Side-chain replacements in a nanobody against a Vibrio HipA domain

The target is the HipA N-terminal subdomain 1 domain-containing protein from Vibrio.

Target sequence: MSKLQQLDVFIGTNTKLGRLILPIGTETEFSFIYEDEWKHTGFPISPHIPFDDQASPRSIENYLRKLLPEGEAFEEMIQNTTISKNNTFGLIRKLGAETSGELSCKGKR

Starting nanobody, numbered sequentially along the chain: QVQLQESGGGLVQPGGSLRLSCAASGSIFGINMYGWYRQDPGKGRELVALISDYGGTKYAGSVKGRFTISRDNAKNTVYLEMSSLKPEDTAVYYCNAGLGFFRRGANDFWGQGTQVTVSS

Predicted complex (target, then binder):
């Protein structure tokens, strides 16, 4: 049984960059760990999250919050969910899951 | 919700040059990576080039030194400048935009594609 929440991070069709990690029981103690291959062939997702895997929880959460919509778009996103607006991890996870489920010609499986 | 519109494709002789453009519109906040992919009929899309929101770049080996990806933040536009074009560069080129923290394909957005044909 894992004591961590984790999201794998991809770009394009199938290239894994790394993983976002949040210990269960915390809301802000984020870690981000890059895949070794991406460190050699790619670039950091943010200049504040370098390849040393030592980015501070604050730097990571600040980056994640910038991926979320703001204002009315944010309020529309959260009004149909039970996820707290302060649950950054849950909101990021929902954004990833919700997009794939509504594709018209392919459907959700 | 993001819309991507490619342009700049066409027919060119070997050794020629083209500049592809990809204009992004809609709710573009949170997009942290753009890319160009290309596809031959009946095959999967292959990566050509990536650019981050702060200017980091990556290229496929087959185009390194010949193609340049760049971004104009004021216009929300990503470019692919292609030079020394070869017949094997013939493909439909697709612009891609994504939020790098999501499951595979979950928040990737794709343009309609623009045809590049390199033929003598």
């Amino acid at each position: 049984m894992s004591k961590l929440q984790q999201l794998d991070v991809f770009i394009g069709t199938n290239t894994k960059l790394g993983r976002l990690i949040l210990p269960i029981g915390t809301e802000t103690e984020f870690s981000f760990i890059y895949e070794d291959e991406w460190k050699h062939t790619g670039f950091p997702i943010s200049p504040h999250i370098p390849f040393d895997d030592q980015a501070s929880p604050r730097s990571i959460e600040n980056y994640l919050r910038k991926l979320l919509p703001e204002g009315e778009a944010f309020e529309e996103m959260i009004q149909n969910t039970t996820i707290s607006k302060n649950n950054t991890f849950g909101l990021i996870r929902k954004l990833g899951a919700e997009t794939s489920g509504e594709l018209s010609c392919k459907g959700k499986r | 919700q993001v819309q991507l519109q490619e342009s700049g494709g066409g027919l060119v002789q070997p050794g020629g040059s083209l500049r592809l453009s990809c204009a992004a519109s809609g709710s573009i906040f949170g997009i942290n990576m753009y890319g160009w992919y290309r596809q031959d009929p009946g095959k999967g899309r292959e990566l050509v080039a990536l650019i981050s929101d702060y200017g980091g770049t990556k290229y496929a080996g087959s185009v390194k030194g010949r193609f340049t990806i760049s971004r104009d933040n004021a216009k929300n536009t990503v470019y692919l400048e292609m030079s020394s074009l070869k017949p094997e560069d013939t493909a439909v080129y697709y612009c891609n935009a994504g939020l790098g923290f999501f499951r595979r394909g979950a928040n990737d957005f794709w343009g309609q594609g623009t045809q590049v044909t390199v033929s003598s």

Every structure and binding effect described here is predicted by computation rather than measured.

1. The first variant carries M33->I in CDR1 of the binder, where methionine rests against target I11 and F43. The replacement is computed to be favorable, and this variant becomes the reference. Isoleucine keeps the same partners, so the gain may come from filling this hydrophobic site with a less flexible side chain.

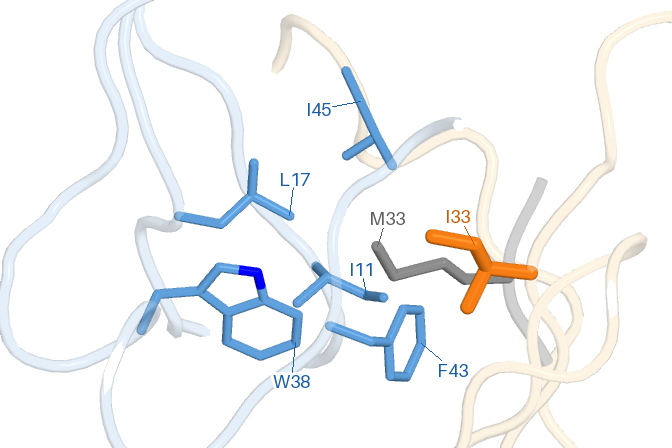
M33->I near target I11, W38 and F43, with the old side chain gray, the new one orange and target residues blue. In every panel, a dashed line is a polar contact in that particular model; some don't hold up in repeat predictions, and the text doesn't count them.

2. The next variant combines F29->N + Y54->R + R103->E. Binder F29 has no stable partner, Y54 in CDR2 lies along target P44, S46 and P47 and hydrogen-bonds to the P44 backbone, and R103 in CDR3 touches target T99. By the model, the variant is much less likely to bind. No reliable pose emerges; losing the ring against the prolines or reversing the charge at 103 could each contribute.

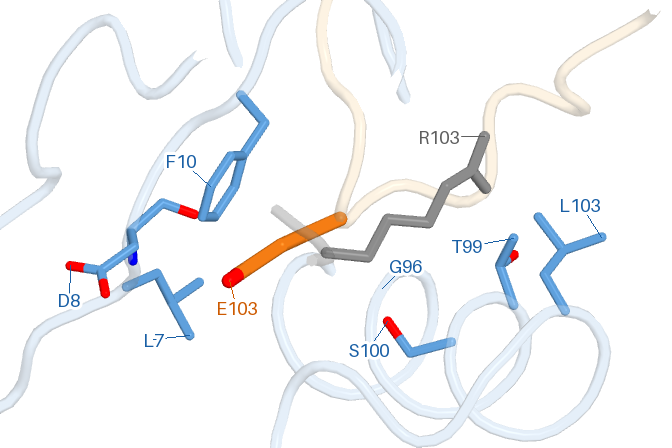
R103->E near target D8, F10 and T99.

3. S52->D alters a small CDR2 residue that sits against target F43. It is computed to be strongly unfavorable. The model cannot place the binder with confidence, plausibly because a carboxylate pays heavily for shedding water beside an aromatic ring.

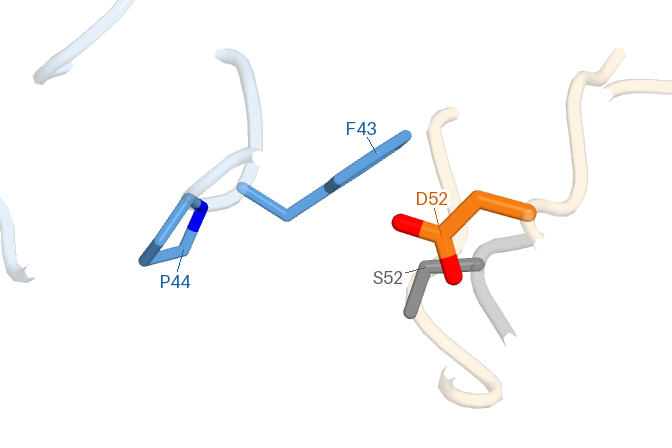
S52->D beside target F43 and P44.

4. In L50->F + L99->M + F101->T, binder L50 of CDR2 starts against target I11, W38 and F43, while L99 of CDR3 has no lasting contact. Binder F101 meets target V9, I45, Y63, L64 and L67 and forms a backbone hydrogen bond with F10. The combination is computed to be unfavorable. Its pose is uncertain, and crowding at 50 cannot be separated from lost hydrophobic contact at 101.

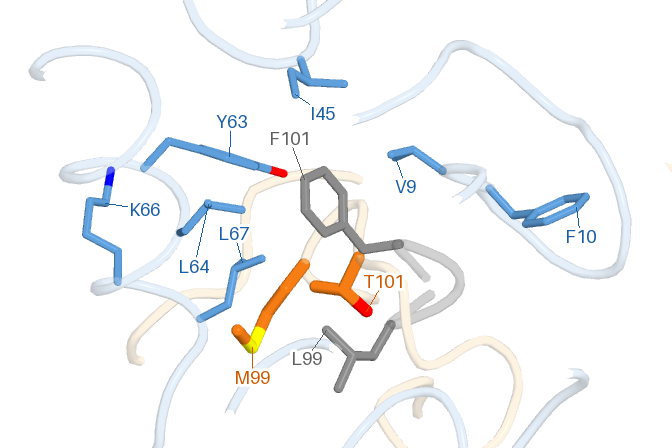
F101->T + L99->M, with target V9, F10, Y63 and L67.

5. D108->L replaces a CDR3 aspartate that makes no consistent contact with the target. The computed effect is neutral, and the reference stands. Leucine reaches target G12, but the pose shifts and binder F101 leaves target Y63, so gain and loss may cancel.

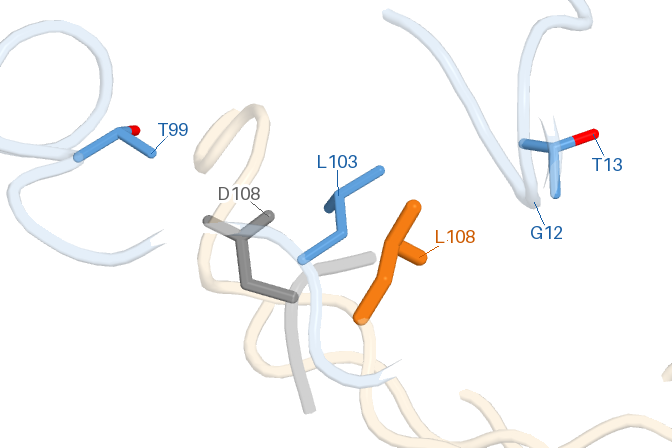
D108->L near target G12 and T13.

6. L50->T + L99->A + D108->E changes the binder leucine facing target I11, W38 and F43, along with two residues lacking regular partners. The model finds this variant less likely to bind and gives it no dependable pose. A shorter, more polar residue at 50 may cover the hydrophobic patch poorly, although that replacement is not isolated.

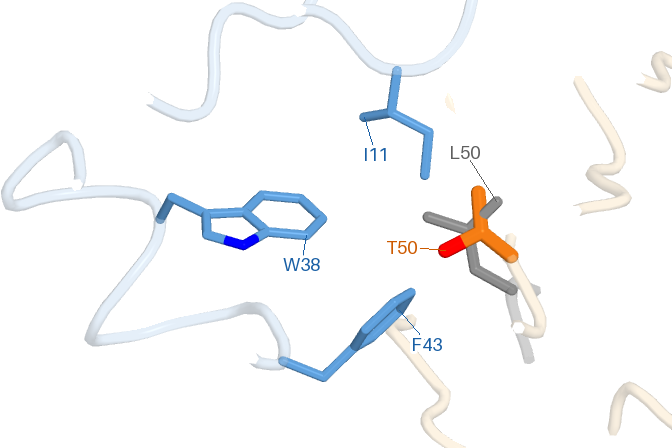
L50->T with target I11, W38 and F43.

7. L50->A + Y54->M + F101->I acts on the binder residues that cover target I11, W38 and F43, the P44 to P47 loop, and the surface around V9 and Y63, respectively. It is computed to be unfavorable. In a shifted pose, A50 keeps only target F43, M54 touches P47 without the hydrogen bond to P44, and I101 retains V9 and L67. Binder K58 gains target G42, but the thinner contact at all three sites probably outweighs this.

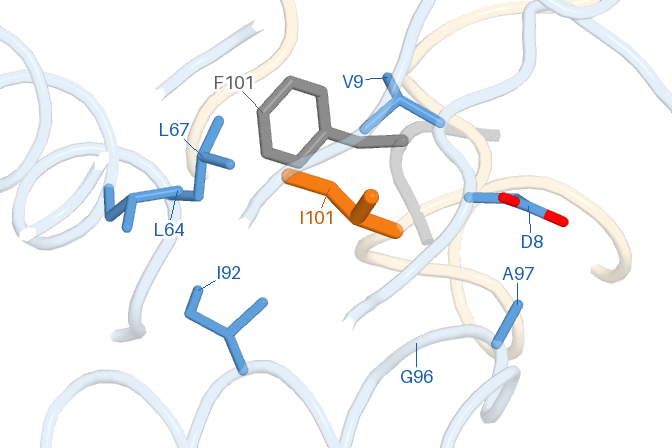
F101->I near target V9, L64 and L67.

8. G100->E adds a side chain to a CDR3 glycine whose backbone hydrogen-bonds with that of target F10. By the model, binding is about as likely as before, so the reference is retained. Glutamate preserves the bond and leans on target I11. There is evidently room here, though a charged group may gain little from a nonpolar neighbor.

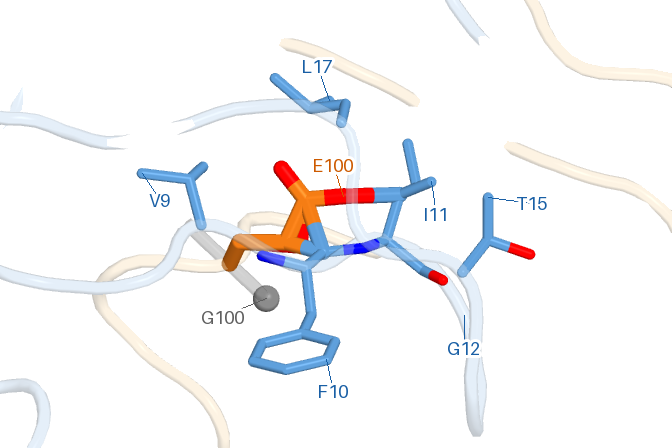
G100->E beside target F10, I11 and G12.

9. F102->R replaces a CDR3 ring lodged among target V9, L20, L64 and I92. The result is computed to be essentially unchanged, and arginine is not adopted. The binder repositions, with R102 pairing backbones with target D8 and hydrogen-bonding to the backbone of target G101. Binder L99 and framework W110 gain target V9 and G12, respectively, while binder F101 loses Y63. The new arrangement seems to offset the lost hydrophobic packing.

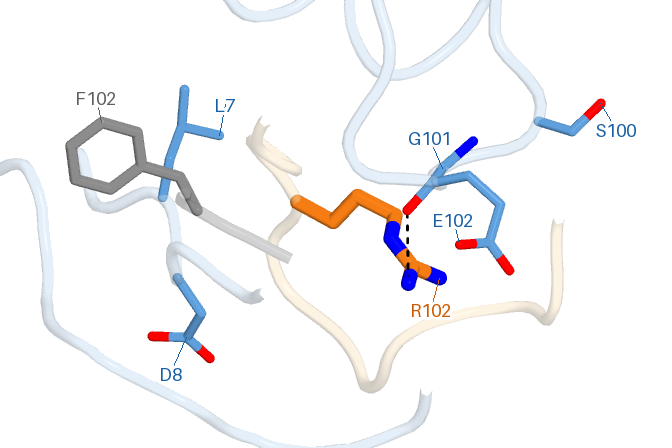
F102->R near target L7, D8 and G101, with the old binder laid onto the new pose.

10. F101->L alters only the binder ring that touches target V9, I45, Y63, L64 and L67, at a position backbone-bonded to F10. The replacement is computed to be neutral and is not carried forward. Leucine holds just V9 and L67, suggesting that the ring contributes less than its broad contact implies.

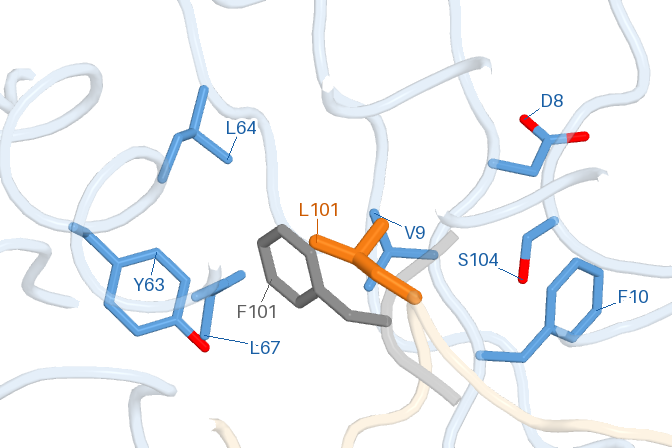
F101->L among target V9, Y63, L64 and L67.

11. F29->R + G98->Q + G100->V changes binder F29 and G98, neither stably engaged, and G100, which pairs with the backbone of target F10. The variant is much more likely to bind, by the model, and becomes the reference. R29 hydrogen-bonds to the backbone of target K66, Q98 lies against I11 and G12, and V100 meets I11. As the pose moves, binder N32, I33 and K58 gain target I11, W38 and G42, respectively; L50 leaves I11, and K58 gives up W38 and a hydrogen bond to T41. Filling the space around target I11 is a plausible benefit, but the three replacements share the credit.

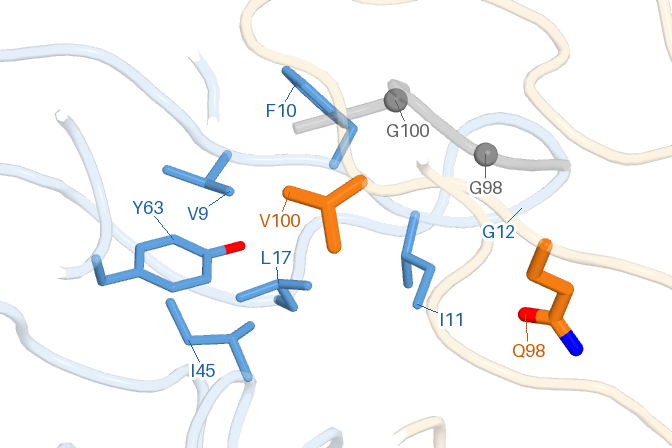
G98->Q + G100->V around target F10, I11 and G12.

12. S52->I enlarges the binder serine next to target F43. The model makes this variant far less likely to bind. Isoleucine touches both F43 and I45, but the pose shifts: binder I33 loses target W38 and F43, and N32 loses I11, despite new contacts from binder L50, K58 and F101. Since aspartate also does poorly, the site appears to favor a small, uncharged residue.

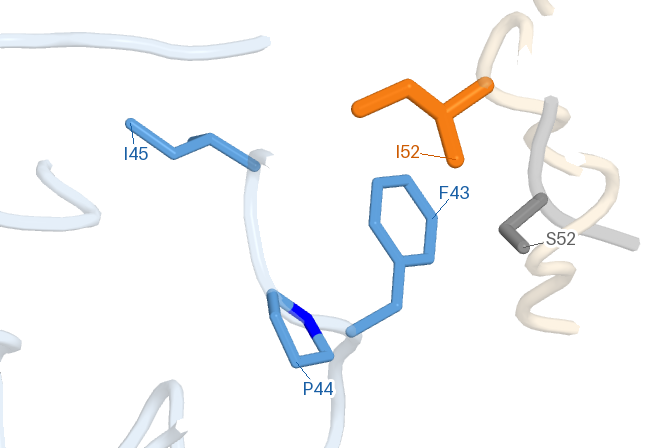
S52->I with target F43, P44 and I45.

13. A106->Y concerns a CDR3 alanine that only grazes target G12, T13 and S104. It is computed to be highly unfavorable. Tyrosine merely brushes target T99 and S100, and the binder moves. Binder R29 gains a salt bridge to target E70 and N32 a hydrogen bond to Y63, but N32 leaves I11, I33 leaves W38, and L99 loses its backbone bond to G12. The bulky ring probably displaces the loop from the target.

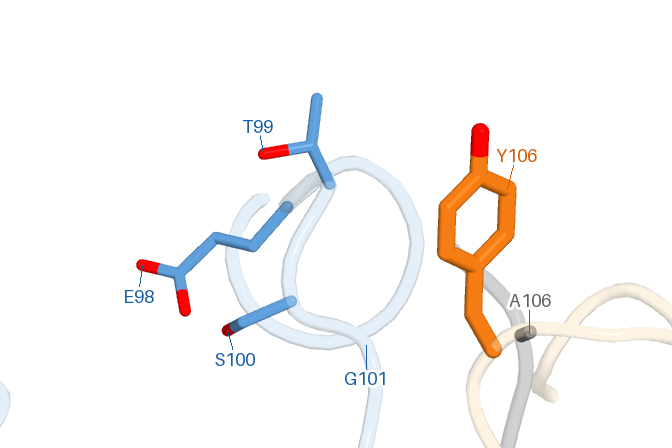
A106->Y near target T99 and S100, with the old binder superposed on the new pose.

14. In S52->I + G105->Q + D108->G, binder S52 initially adjoins target F43, G105 hydrogen-bonds through its backbone to N14, and D108 rests on G12 and T13 with a hydrogen bond to T13. The set is computed to be unfavorable. Q105 and G108 scarcely reach the target, while I52 adds I45 and binder I33 again loses W38 and F43. Release of the target's G12 to N14 loop may contribute, yet the setback is smaller than with S52->I alone, which the contacts do not explain.

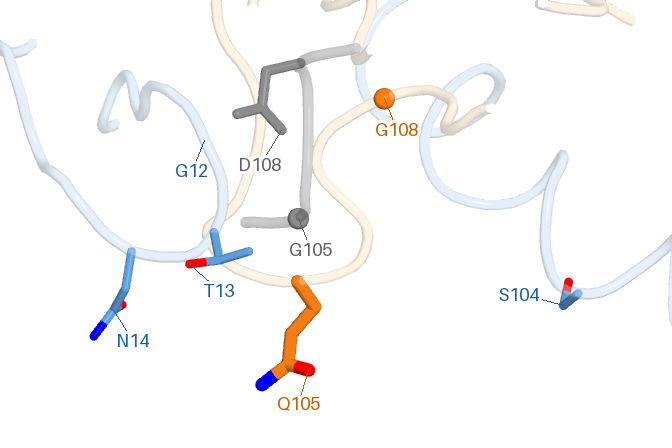
G105->Q + D108->G beside target G12, T13 and N14.

15. L99->Y replaces a CDR3 leucine whose backbone now hydrogen-bonds with that of target G12. The change is computed to be favorable and supplies the new reference. Tyrosine lies against target L103 and K106, and binder F101 and R103 both engage target G96, though N32 loses I11. The broad ring likely suits the leucine and the nonpolar stem of the lysine.

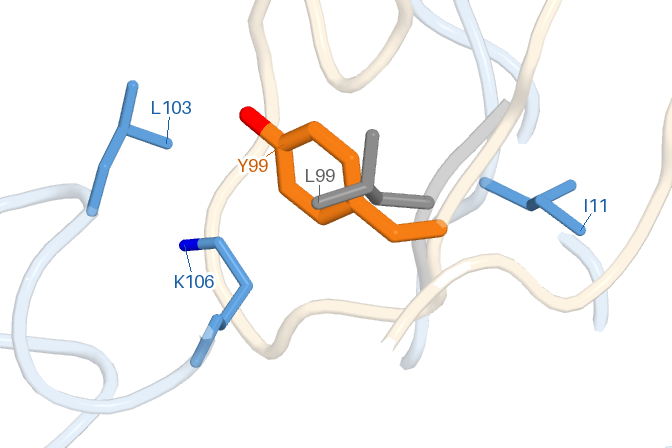
Y99, from L99->Y, with target I11, L103 and K106.

16. R29->F + Y99->R + N107->Q changes binder R29, now against target R109; Y99, against L103 and K106; and N107, which touches I11 and G12 and pairs backbones with G12. Binding becomes much less likely, by the model. F29 finds no stable partner, R99 and Q107 show only backbone bonds to target G12, and binder F101 trades G96 for F10. Lost side-chain packing is a likely cause, though no single replacement can be blamed.

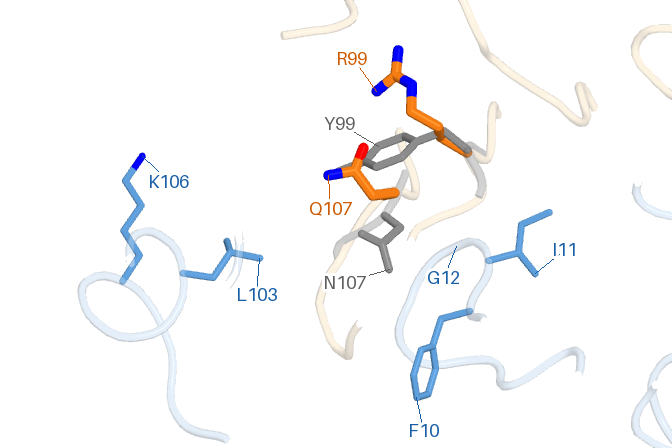
Y99->R + N107->Q near target I11, G12, L103 and K106.

17. S27->D + N107->K + D108->N involves binder S27 in CDR1, which skims target G107; N107, at I11 and G12; and D108, which touches G12 and hydrogen-bonds to both the side chain and backbone of T13. The computed effect is strongly unfavorable. D27 lacks a steady contact, K107 keeps only the backbone bond to G12, and N108 loses the bond to the T13 backbone. A looser fit to this loop may matter, since asparagine accepts hydrogen bonds less well than aspartate.

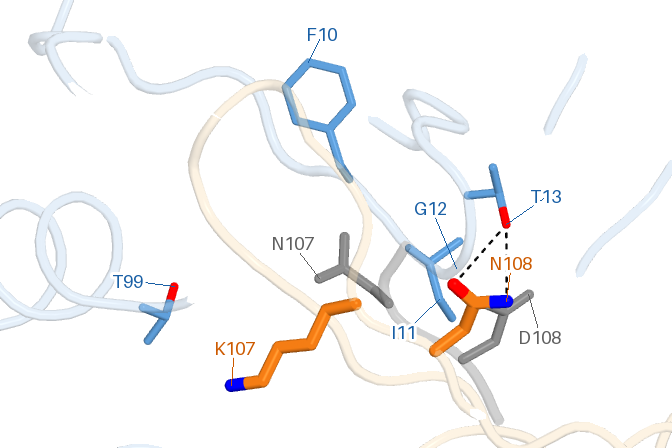
N107->K + D108->N along target I11, G12 and T13.

18. G30->N + G56->N + F101->G alters binder G30 in CDR1, lightly touching target K106 and R109, and G56 in CDR2, at the edge of F43. Binder F101 now lies against target L95, G96 and K106 and is backbone-bonded to F10. The variant is more likely to bind, by the model, and becomes the reference. N30 grazes target K66 and L67, N56 settles on F43, and binder G101 keeps the bond to F10. Binder R29 bonds to the K66 backbone and forms a salt bridge with E70, while F102 loses L64, R103 its bond to G96, and N107 its packing on G12. The gains may outweigh a dispensable ring, but no replacement is isolated.

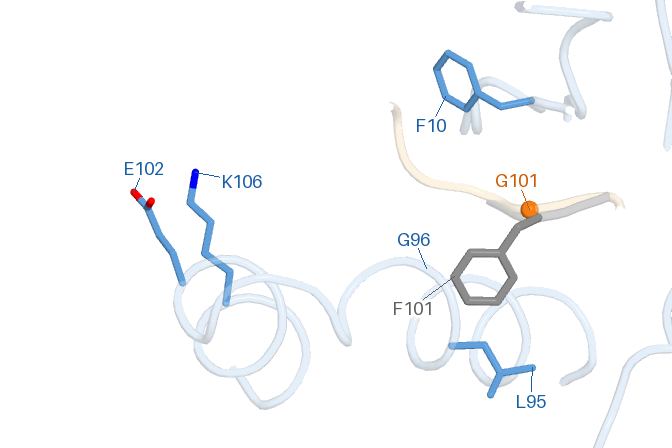
F101->G near target F10, L95, G96 and K106.

The best design overall is variant 18, carrying F29->R + G30->N + M33->I + G56->N + G98->Q + L99->Y + G100->V + F101->G. By the model, it is far more likely to bind than the starting nanobody, and its interface is predicted with confidence.

Final sequence: QVQLQESGGGLVQPGGSLRLSCAASGSIRNINIYGWYRQDPGKGRELVALISDYGNTKYAGSVKGRFTISRDNAKNTVYLEMSSLKPEDTAVYYCNAQYVGFRRGANDFWGQGTQVTVSS

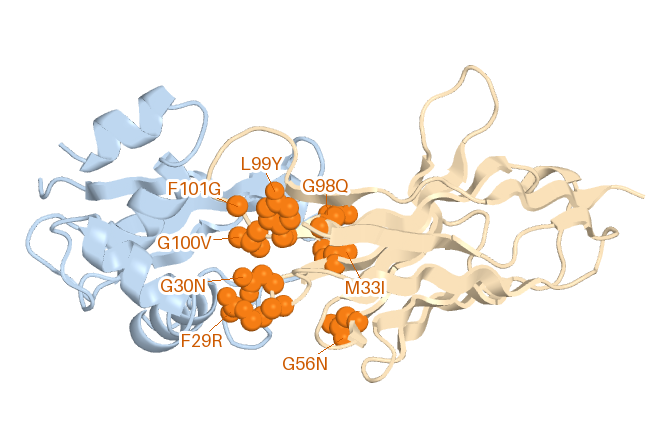
The whole final complex, with the target pale blue, the binder pale orange and side chains that differ from the start as orange spheres.

The predictions favor a binder that covers the target's hydrophobic I11, W38 and F43 patch. Isoleucine suits binder position 33, and a small, uncharged serine suits 52. Leucine at 50 and tyrosine at 54, the latter bonded to the target P44 backbone, are worth keeping, though they are only replaced in combinations. Binder N56 and K58 complete the cover of target F43.

They also favor a CDR3 that follows the target's V9 to T13 segment, with backbone bonds from binder 101 to F10 and from 107 to G12, and with aspartate at 108 bonded to T13. Binder Q98 and V100 fill space at target I11 and I45, respectively. F102 occupies the hydrophobic site at target L7, V9, L67 and I92, although arginine is tolerated in another pose, and 101 needs no ring in the final design. Tyrosine is favored at 99 even without a persistent final contact, and binder R29 offers a positive charge to target E70.

The predictions argue against negative charge or bulk at binder 52, a large ring at 106, and combinations that strip contacts from 107 and 108. An added contact is a poor trade when it pulls the binder away from target I11, W38 and F43.